# Side-chain recognition between a nanobody and a Rieske domain protein

The target is a Rieske 2Fe-2S domain-containing protein from Myxococcota.

Target sequence: MPLRVRVCRIADVPVGEIRAFTVRGVTWPVIVVYVDGELVAVPGVCPHEDVALADGYLDGQAIICPAHAYRFDLHTGRCRHDAGLELRRYPITVIGDEIWVDLL

Starting nanobody, numbered sequentially along the chain: EVQLVESGGGLVQPGGSLTLSCAASGFTIDDFIMAWYRQAPGKKRELVAGIIDEVNINYMDSVKGRFTISRDNAKNSVYLQMNSLRAEDTAVYYCAALLLQFRGIIEYWGQGTLVTVSS

This is the structural model for those sequences.
Amino acid sequence: MPLRVRVCRIADVPVGEIRAFTVRGVTWPVIVVYVDGELVAVPGVCPHEDVALADGYLDGQAIICPAHAYRFDLHTGRCRHDAGLELRRYPITVIGDEIWVDLL
Amino acid sequence: EVQLVESGGGLVQPGGSLTLSCAASGFTIDDFIMAWYRQAPGKKRELVAGIIDEVNINYMDSVKGRFTISRDNAKNSVYLQMNSLRAEDTAVYYCAALLLQFRGIIEYWGQGTLVTVSS
């Protein structure tokens, strides 16, 4: 079984906005967002640059890094600008009103 | 020197109980995810339970309701209470300390303690 951690509550996830959450023992924040009515969890660090993805914005099904406007698809994790870059997507399990993610 | 030392393993009959302990030295467990893994003969090592704090605790499905993980940061220790033991719980149990980094994992592992559930 993967290592599963509680990140936040469902009520903590804003619609149409990016919010990052911290978990003890995990040295980077986890972003949880809605994409087409579904919850998606990704790391809050841009794979291209050492910048916070939470300072970027959402455009359709993509999250846009604030540094160089690199575009990452939230369904696939693929970078539009560099095929060698991928934004991981963490599997989500909802238990009651809590959001849990698989980090390993 | 970093060490995790497990104790409390042994032979127990089905339906019995054991408490495993893991004492850490050379570092403090406070900021680590603490976990118990197990490996049965011929099987891959599997996560049994993980704990960050009182509300961030995770169990594999087959042990949920029977096993309880806990940590005592003041004693630098983590525990696994195992109740209603079954033959399929027979394995070497390992304590692990995990600090997840963006591009890697700091992992500390114990030597393991054998739990045998048999008539």
């Amino acid at each position: 079984m993967p290592l599963r951690v509680r990140v936040c509550r469902i009520a903590d996830v804003p619609v149409g906005e990016i919010r990052a959450f911290t978990v003890r023992g995990v040295t980077w924040p986890v972003i949880v967002v809605y994409v087409d009515g579904e919850l998606v969890a990704v790391p809050g660090v841009c794979p291209h640059e050492d910048v916070a993805l939470a300072d970027g914005y959402l455009d359709g099904q993509a999250i846009i890094c604030p540094a160089h406007a690199y575009r990452f698809d939230l369904h696939t994790g693929r970078c539009r600008h560099d095929a060698g870059l991928e934004l991981r997507r963490y599997p989500i399990t909802v238990i009651g009103d809590e959001i849990w993610v698989d980090l390993l | 020197e970093v060490q995790l030392v497990e104790s409390g393993g042994g032979l127990v009959q089905p339906g019995g109980s054991l408490t495993l302990s893991c004492a850490a030295s050379g570092f403090t467990i406070d900021d680590f995810i603490m976990a118990w893994y197990r490996q049965a003969p011929g099987k891959k090592r599997e996560l049994v339970a993980g704990i960050i704090d009182e509300v961030n605790i995770n169990y594999m499905d087959s042990v949920k309701g029977r096993f309880t993980i806990s940590r005592d940061n003041a004693k630098n220790s983590v525990y696994l209470q195992m109740n209603s033991l079954r033959a399929e719980d027979t394995a070497v149990y390992y304590c692990a300390a995990l600090l997840l980094q963006f591009r890697g994992i700091i992992e500390y592992w114990g030597q393991g303690t054998l739990v045998t559930v048999s008539s």

All structures and effects here come from comparing computed models, and none is measured.

## CDR3 against the target's loops

Round 1 tests L100G against the starting design, which is the first reference. Taken alone, this variant is predicted to bind far less tightly. In the binder's CDR3, Leu100 nestles among the target's Leu3, Val26, Trp28, Leu103 and Leu104. Glycine keeps the backbone-to-backbone hydrogen bonds with target Gly25 and Thr27 but vacates this hydrophobic pocket, and binder Asn58 and Met60 lose touch with target Met1. Backbone pairing alone appears insufficient, and leucine stays.

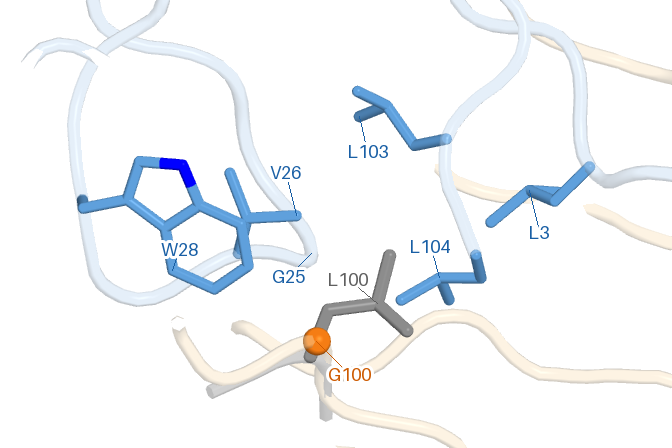
L100G beside target Leu3, Val26, Trp28, Leu103 and Leu104, with the old side chain gray, the new one orange and target residues blue. Here and below, any dashes link polar atoms that lie close in one sampled model; the text counts only contacts that most of the models share.

In round 2, the F102S variant is expected to bind about as well as the reference. Binder Phe102 lies against target Trp28, Pro43 and Val45. Serine retains only Val45 but adds a hydrogen bond to target Asp50. Elsewhere, the backbone of binder Asp30 bonds to target Arg24, while some packing on target Met1 and Arg6 disappears. The polar gains may offset the lost packing, and the edit is not adopted.

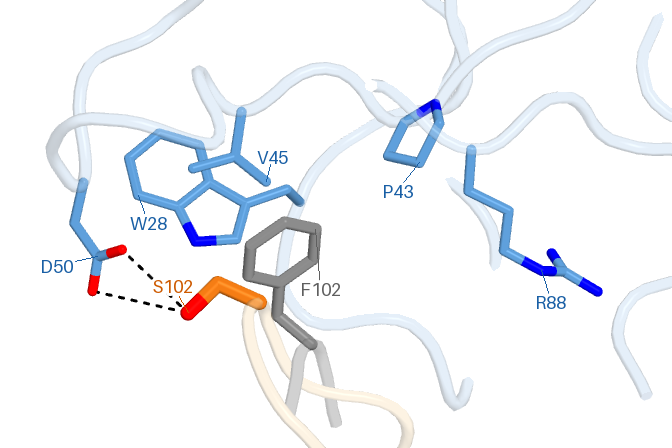
F102S with target Trp28, Pro43, Val45 and Asp50.

## CDR1, CDR2 and the target's N-terminus

What D30G/N58D produces in round 3 is tighter predicted binding, and the variant becomes the reference. Position 30, in CDR1, only grazes target Arg24 before and after. In CDR2, Asn58 touches only target Met1, whereas Asp58 also meets target Trp100 and forms a salt bridge with target Arg4. The gain comes even though binder Lys64 now sits near the like-charged Arg4 and binder Arg103 loses its hydrogen bond to the backbone of target Pro47. The salt bridge is a plausible cause, but this round cannot separate the edits.

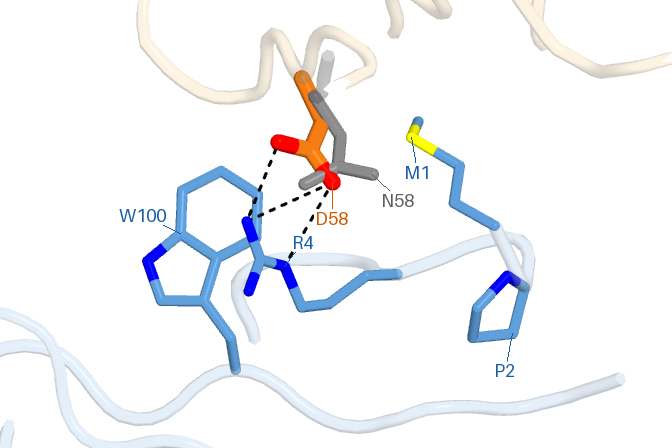
N58D with target Met1, Pro2, Arg4 and Trp100.

## Around target Trp28

In round 4, L100V, compared with the reference, is predicted to roughly preserve affinity. Valine keeps the backbone hydrogen bonds but reaches only Val26 in the target's pocket, while binder Arg103 regains its bond to target Pro47. That recovery might compensate, although the contacts do not fully explain why so much packing can go at no evident cost. The reference keeps leucine.

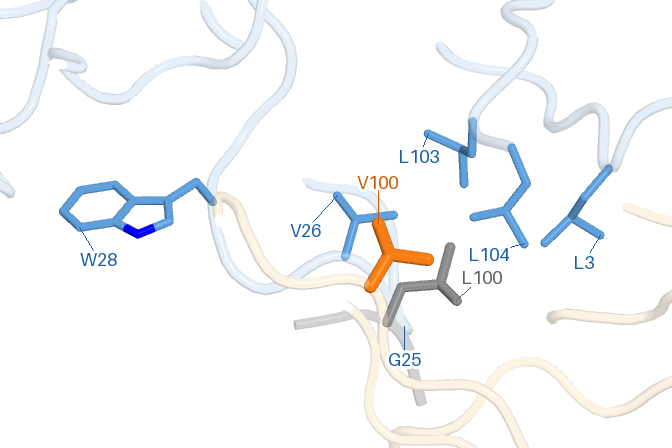
L100V with target Leu3, Val26, Trp28, Leu103 and Leu104.

Bearing the F102P substitution in round 5, the binder is modelled as binding far less strongly. Proline still touches target Trp28 and Val45 but misses Pro43, and binder Asp58 parts from target Arg4 and Trp100. Because proline restricts the backbone, it may reshape CDR3 and shift the whole binder. The edit is dropped.

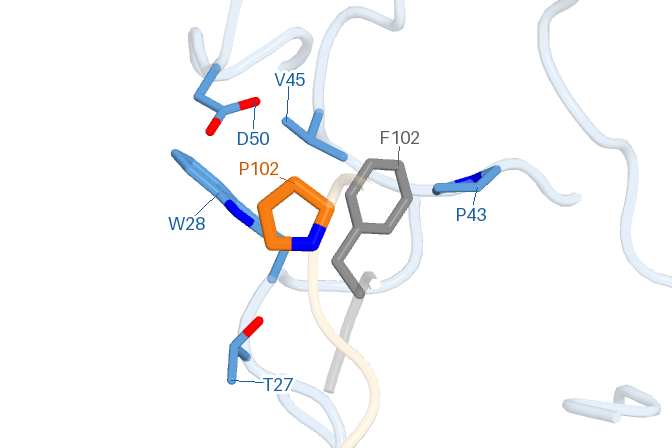
F102P with target Trp28, Pro43, Val45 and Asp50.

## The surface facing CDR1 and CDR2

In this binder, round 6's I33M reduces predicted binding. Ile33, in CDR1, rests on target Leu3 and Gly25. Methionine keeps both and extends to target Val5, but binder Asp58 loses contact with target Trp100. The longer, more flexible chain may fit less well despite its extra reach, and isoleucine remains.

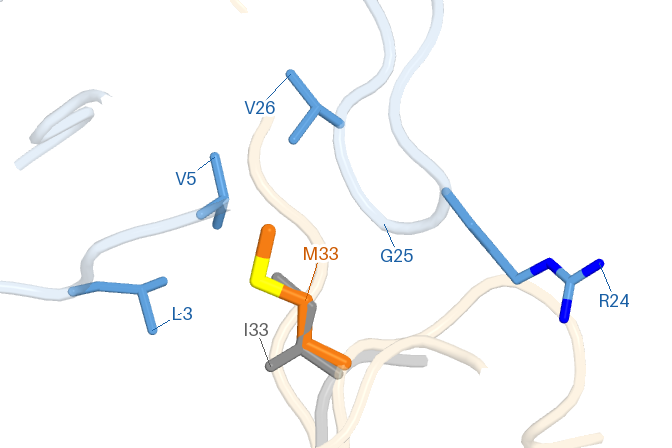
I33M with target Leu3, Val5 and Gly25.

Taken alone, the I57E variant of round 7 may well bind as tightly as the reference, according to the prediction. Either residue at this CDR2 position merely brushes target Trp100, and no other contact changes. The charge is probably tolerated because it lies at the margin of the interface. The reference is unchanged.

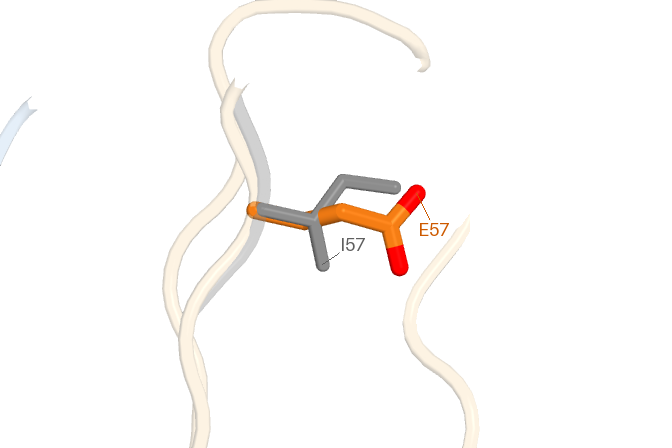
I57E, with no target residue near enough to be drawn.

In round 8, the I52E variant is predicted to bind far worse. Ile52, also in CDR2, leans on target Val5 and Arg24. With glutamate, the binder cannot be placed reliably on the target, so its new contacts are unknown. Burying a carboxylate beside Val5 could be costly even with an arginine nearby. The edit is discarded.

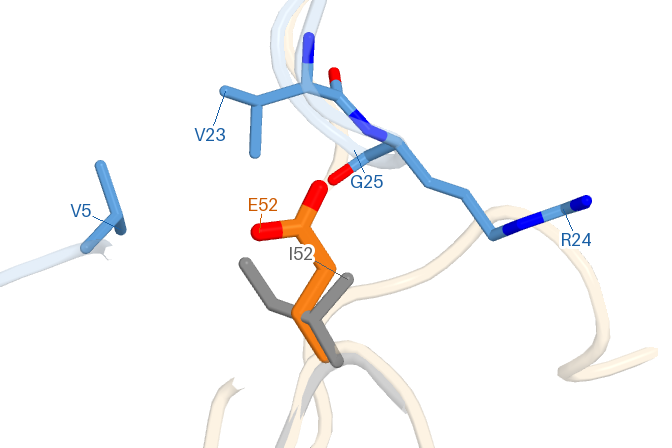
I52E, laid onto the reference's pose, with target Val5, Val23, Arg24 and Gly25.

What I52W produces in round 9 is weaker computed binding. Tryptophan keeps target Val5 and trades Arg24 for Leu3 and Arg4. The backbone of binder Gly30 gains a hydrogen bond to Arg24, but binder Asn56 comes away from Val5. The large ring may crowd its neighbours, and it is not retained.

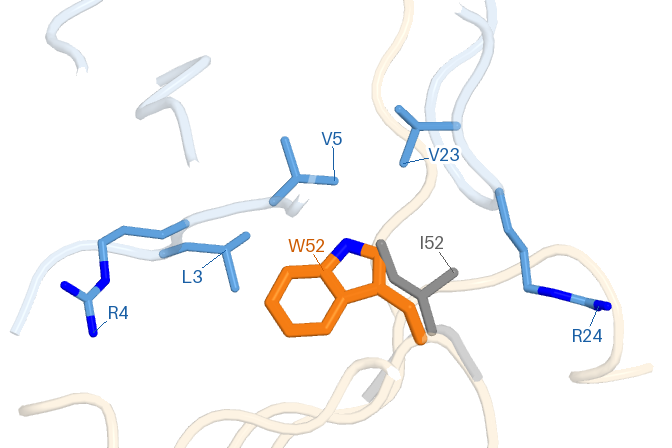
I52W with target Leu3, Arg4, Val5 and Arg24.

In round 10, D58V is predicted to reduce affinity relative to the reference. Valine holds on to target Met1 but gives up target Trp100 and the salt bridge to Arg4. Binder Lys64 no longer sits close to Arg4, yet that relief seems too little to compensate. This single edit supports a contribution from Asp58 itself, which stays.

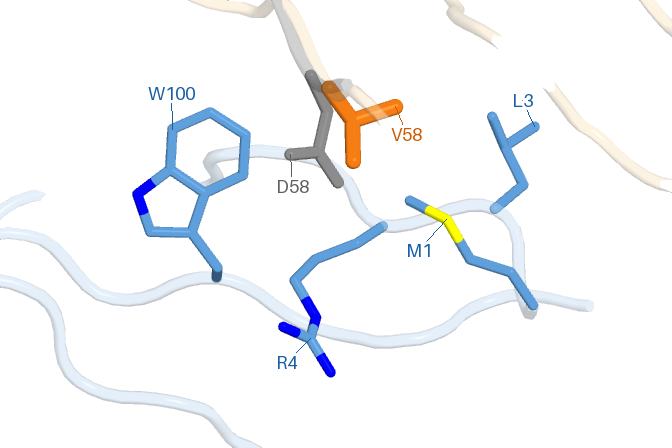
D58V with target Met1, Leu3, Arg4 and Trp100.

Bearing I33W in round 11, the binder is expected to bind far less strongly. Tryptophan touches target Leu3 but loses Gly25, while binder Asn56 and Asp58 separate from target Val5 and Met1, respectively. Together with the methionine result, this suggests a tight space in which longer or bulkier side chains disturb CDR2. Ile33 is kept.

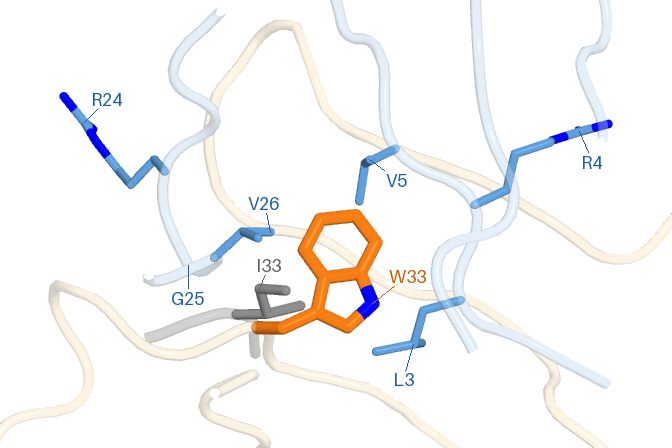
I33W with target Leu3, Val5, Arg24 and Gly25.

In round 12, G30S/V55I reduces this binder's modelled binding. Ser30, like glycine, hardly meets target Arg24. Binder Val55 only skims target Arg6 and Trp100, whereas isoleucine settles against Arg6. However, binder Asp58 loses target Trp100, and binder Ile105 loses target Leu104. The decline cannot be assigned to either edit, and neither is carried forward.

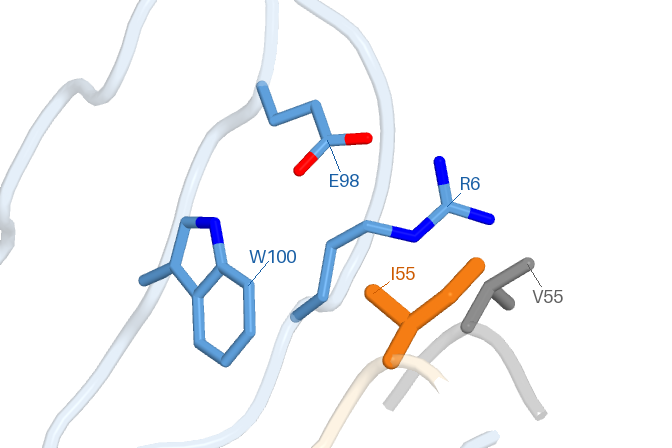
V55I with target Arg6, Glu98 and Trp100.

## CDR3 along target Thr27 and Trp28

Taken alone, round 13's Q101L variant is predicted to bind more tightly than the reference, and replaces it. Binder Gln101 makes only glancing contact with target Thr27 and Trp28, while leucine sits against Thr27. Threonine offers a methyl group as well as a hydroxyl, so leucine plausibly adds nonpolar contact next to the backbone hydrogen bonds.

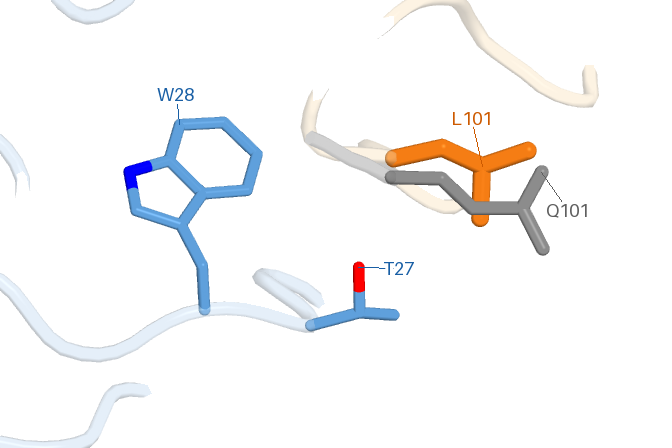
Q101L with target Thr27 and Trp28.

In round 14, the L100V variant, now alongside Leu101, is computed to bind worse. Valine again keeps the backbone bonds and target Val26, but forfeits target Trp28, Leu103 and Leu104. Binder Phe102 gains contact with target Pro47, apparently without making up the loss. An edit that is neutral in round 4 thus carries a cost in this background, and Leu100 stays.

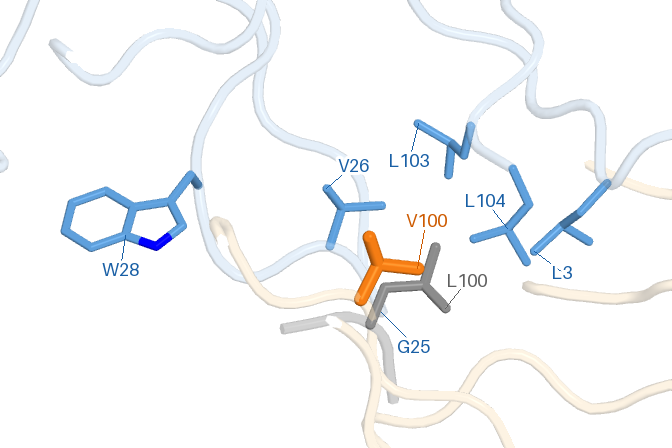
L100V with target Val26, Trp28, Leu103 and Leu104.

What F102S produces in round 15 is far weaker predicted binding. Serine loses target Trp28 and Pro43 and keeps Val45, this time without a hydrogen bond to Asp50. Binder Asn56 loses packing against target Arg6, and Asp58 loses target Arg4 and Trp100. The reference in round 2 has no Asp58 salt bridge to lose, which may help explain the different outcomes. Phenylalanine is retained.

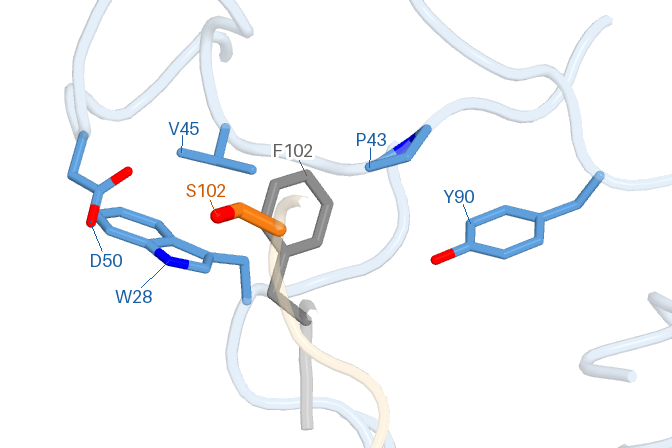
F102S with target Trp28, Pro43, Val45, Asp50 and Tyr90.

In round 16, L100I, compared with the reference, is predicted to reduce affinity. Isoleucine preserves the backbone bonds and reaches target Val26 and Leu104, but not Trp28 or Leu103. Since the isomers match in size, shape is the likely difference: leucine branches farther from the backbone. The edit is set aside.

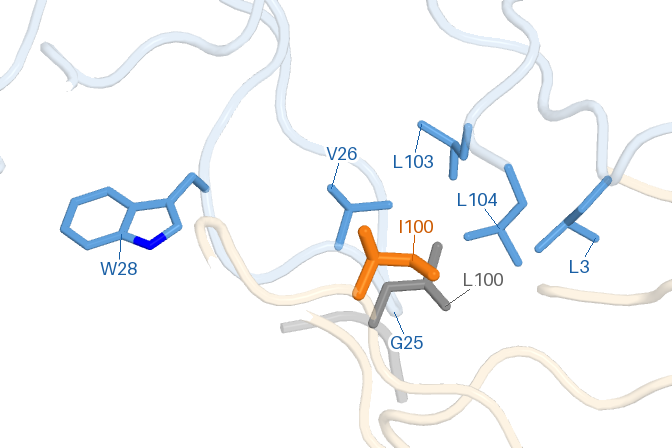
L100I with target Val26, Trp28, Leu103 and Leu104.

## CDR2 beside target Val5

Bearing I52A in round 17, the binder is predicted to bind more strongly and becomes the reference. Alanine gives up isoleucine's packing against target Val5 and Arg24, only just reaching the latter, while binder Asn56 gains contact with target Trp100. Given the glutamate and tryptophan results, a small, uncharged residue may let CDR2 seat itself better, although the contacts explain the gain only in part.

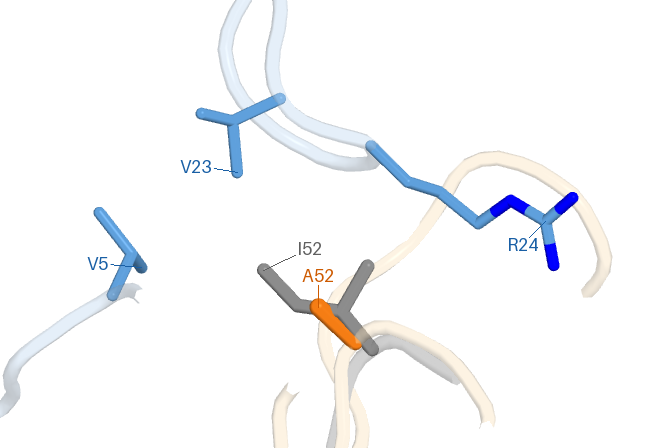
I52A with target Val5, Val23 and Arg24.

## CDR3 near target Asp50

In this binder, round 18's R103D reduces predicted binding. In the current reference, binder Arg103 forms a salt bridge with target Asp50, whereas aspartate finds no stable partner and may be repelled. Binder Val55 and Ile105 gain contacts with target Arg6 and Leu104, but binder Asn56, Leu100 and Leu101 lose target Trp100, Leu104 and Thr27, respectively. Arginine stays.

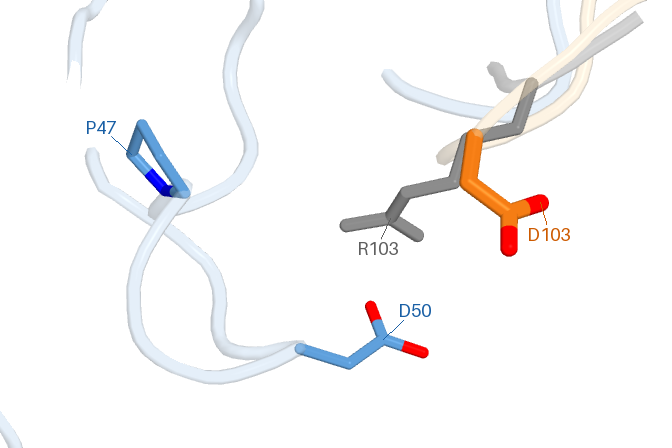
R103D with target Pro47 and Asp50.

## The interface as a whole

The best design carries D30G/I52A/N58D/Q101L. It is predicted to bind far better than the starting nanobody, and its interface is modelled with confidence.

Final sequence: EVQLVESGGGLVQPGGSLTLSCAASGFTIGDFIMAWYRQAPGKKRELVAGIADEVNIDYMDSVKGRFTISRDNAKNSVYLQMNSLRAEDTAVYYCAALLLLFRGIIEYWGQGTLVTVSS

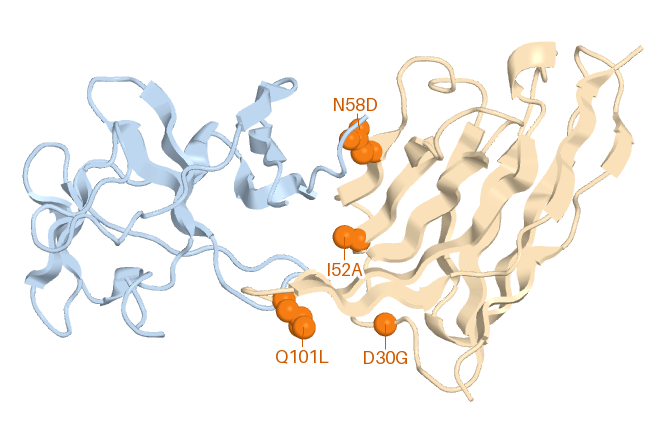
The final complex, with the target pale blue, the binder pale orange and the side chains that differ from the start as orange spheres.

The predictions favor a CDR3 that pairs its backbone with target Gly25 and Thr27 and surrounds those bonds with nonpolar side chains. Binder Leu100 fills the pocket around target Val26 and Trp28, Leu101 covers target Thr27, and Phe102 spans target Trp28, Pro43 and Val45. They also favor complementary charges, with binder Asp58 facing target Arg4 and binder Arg103 facing target Asp50. Near target Leu3 and Val5, the preferred binder residues are a compact isoleucine at 33 and a small alanine at 52, while peripheral position 57 tolerates glutamate.

In the binder, the predictions disfavor longer or bulkier side chains at 33, bulk or negative charge at 52, valine at 58, glycine at 100, proline at 102 and aspartate at 103. Beta-branched residues at 100 and serine at 102 are also best avoided: valine and serine appear harmless there in earlier backgrounds, but both lower predicted affinity in an improved one.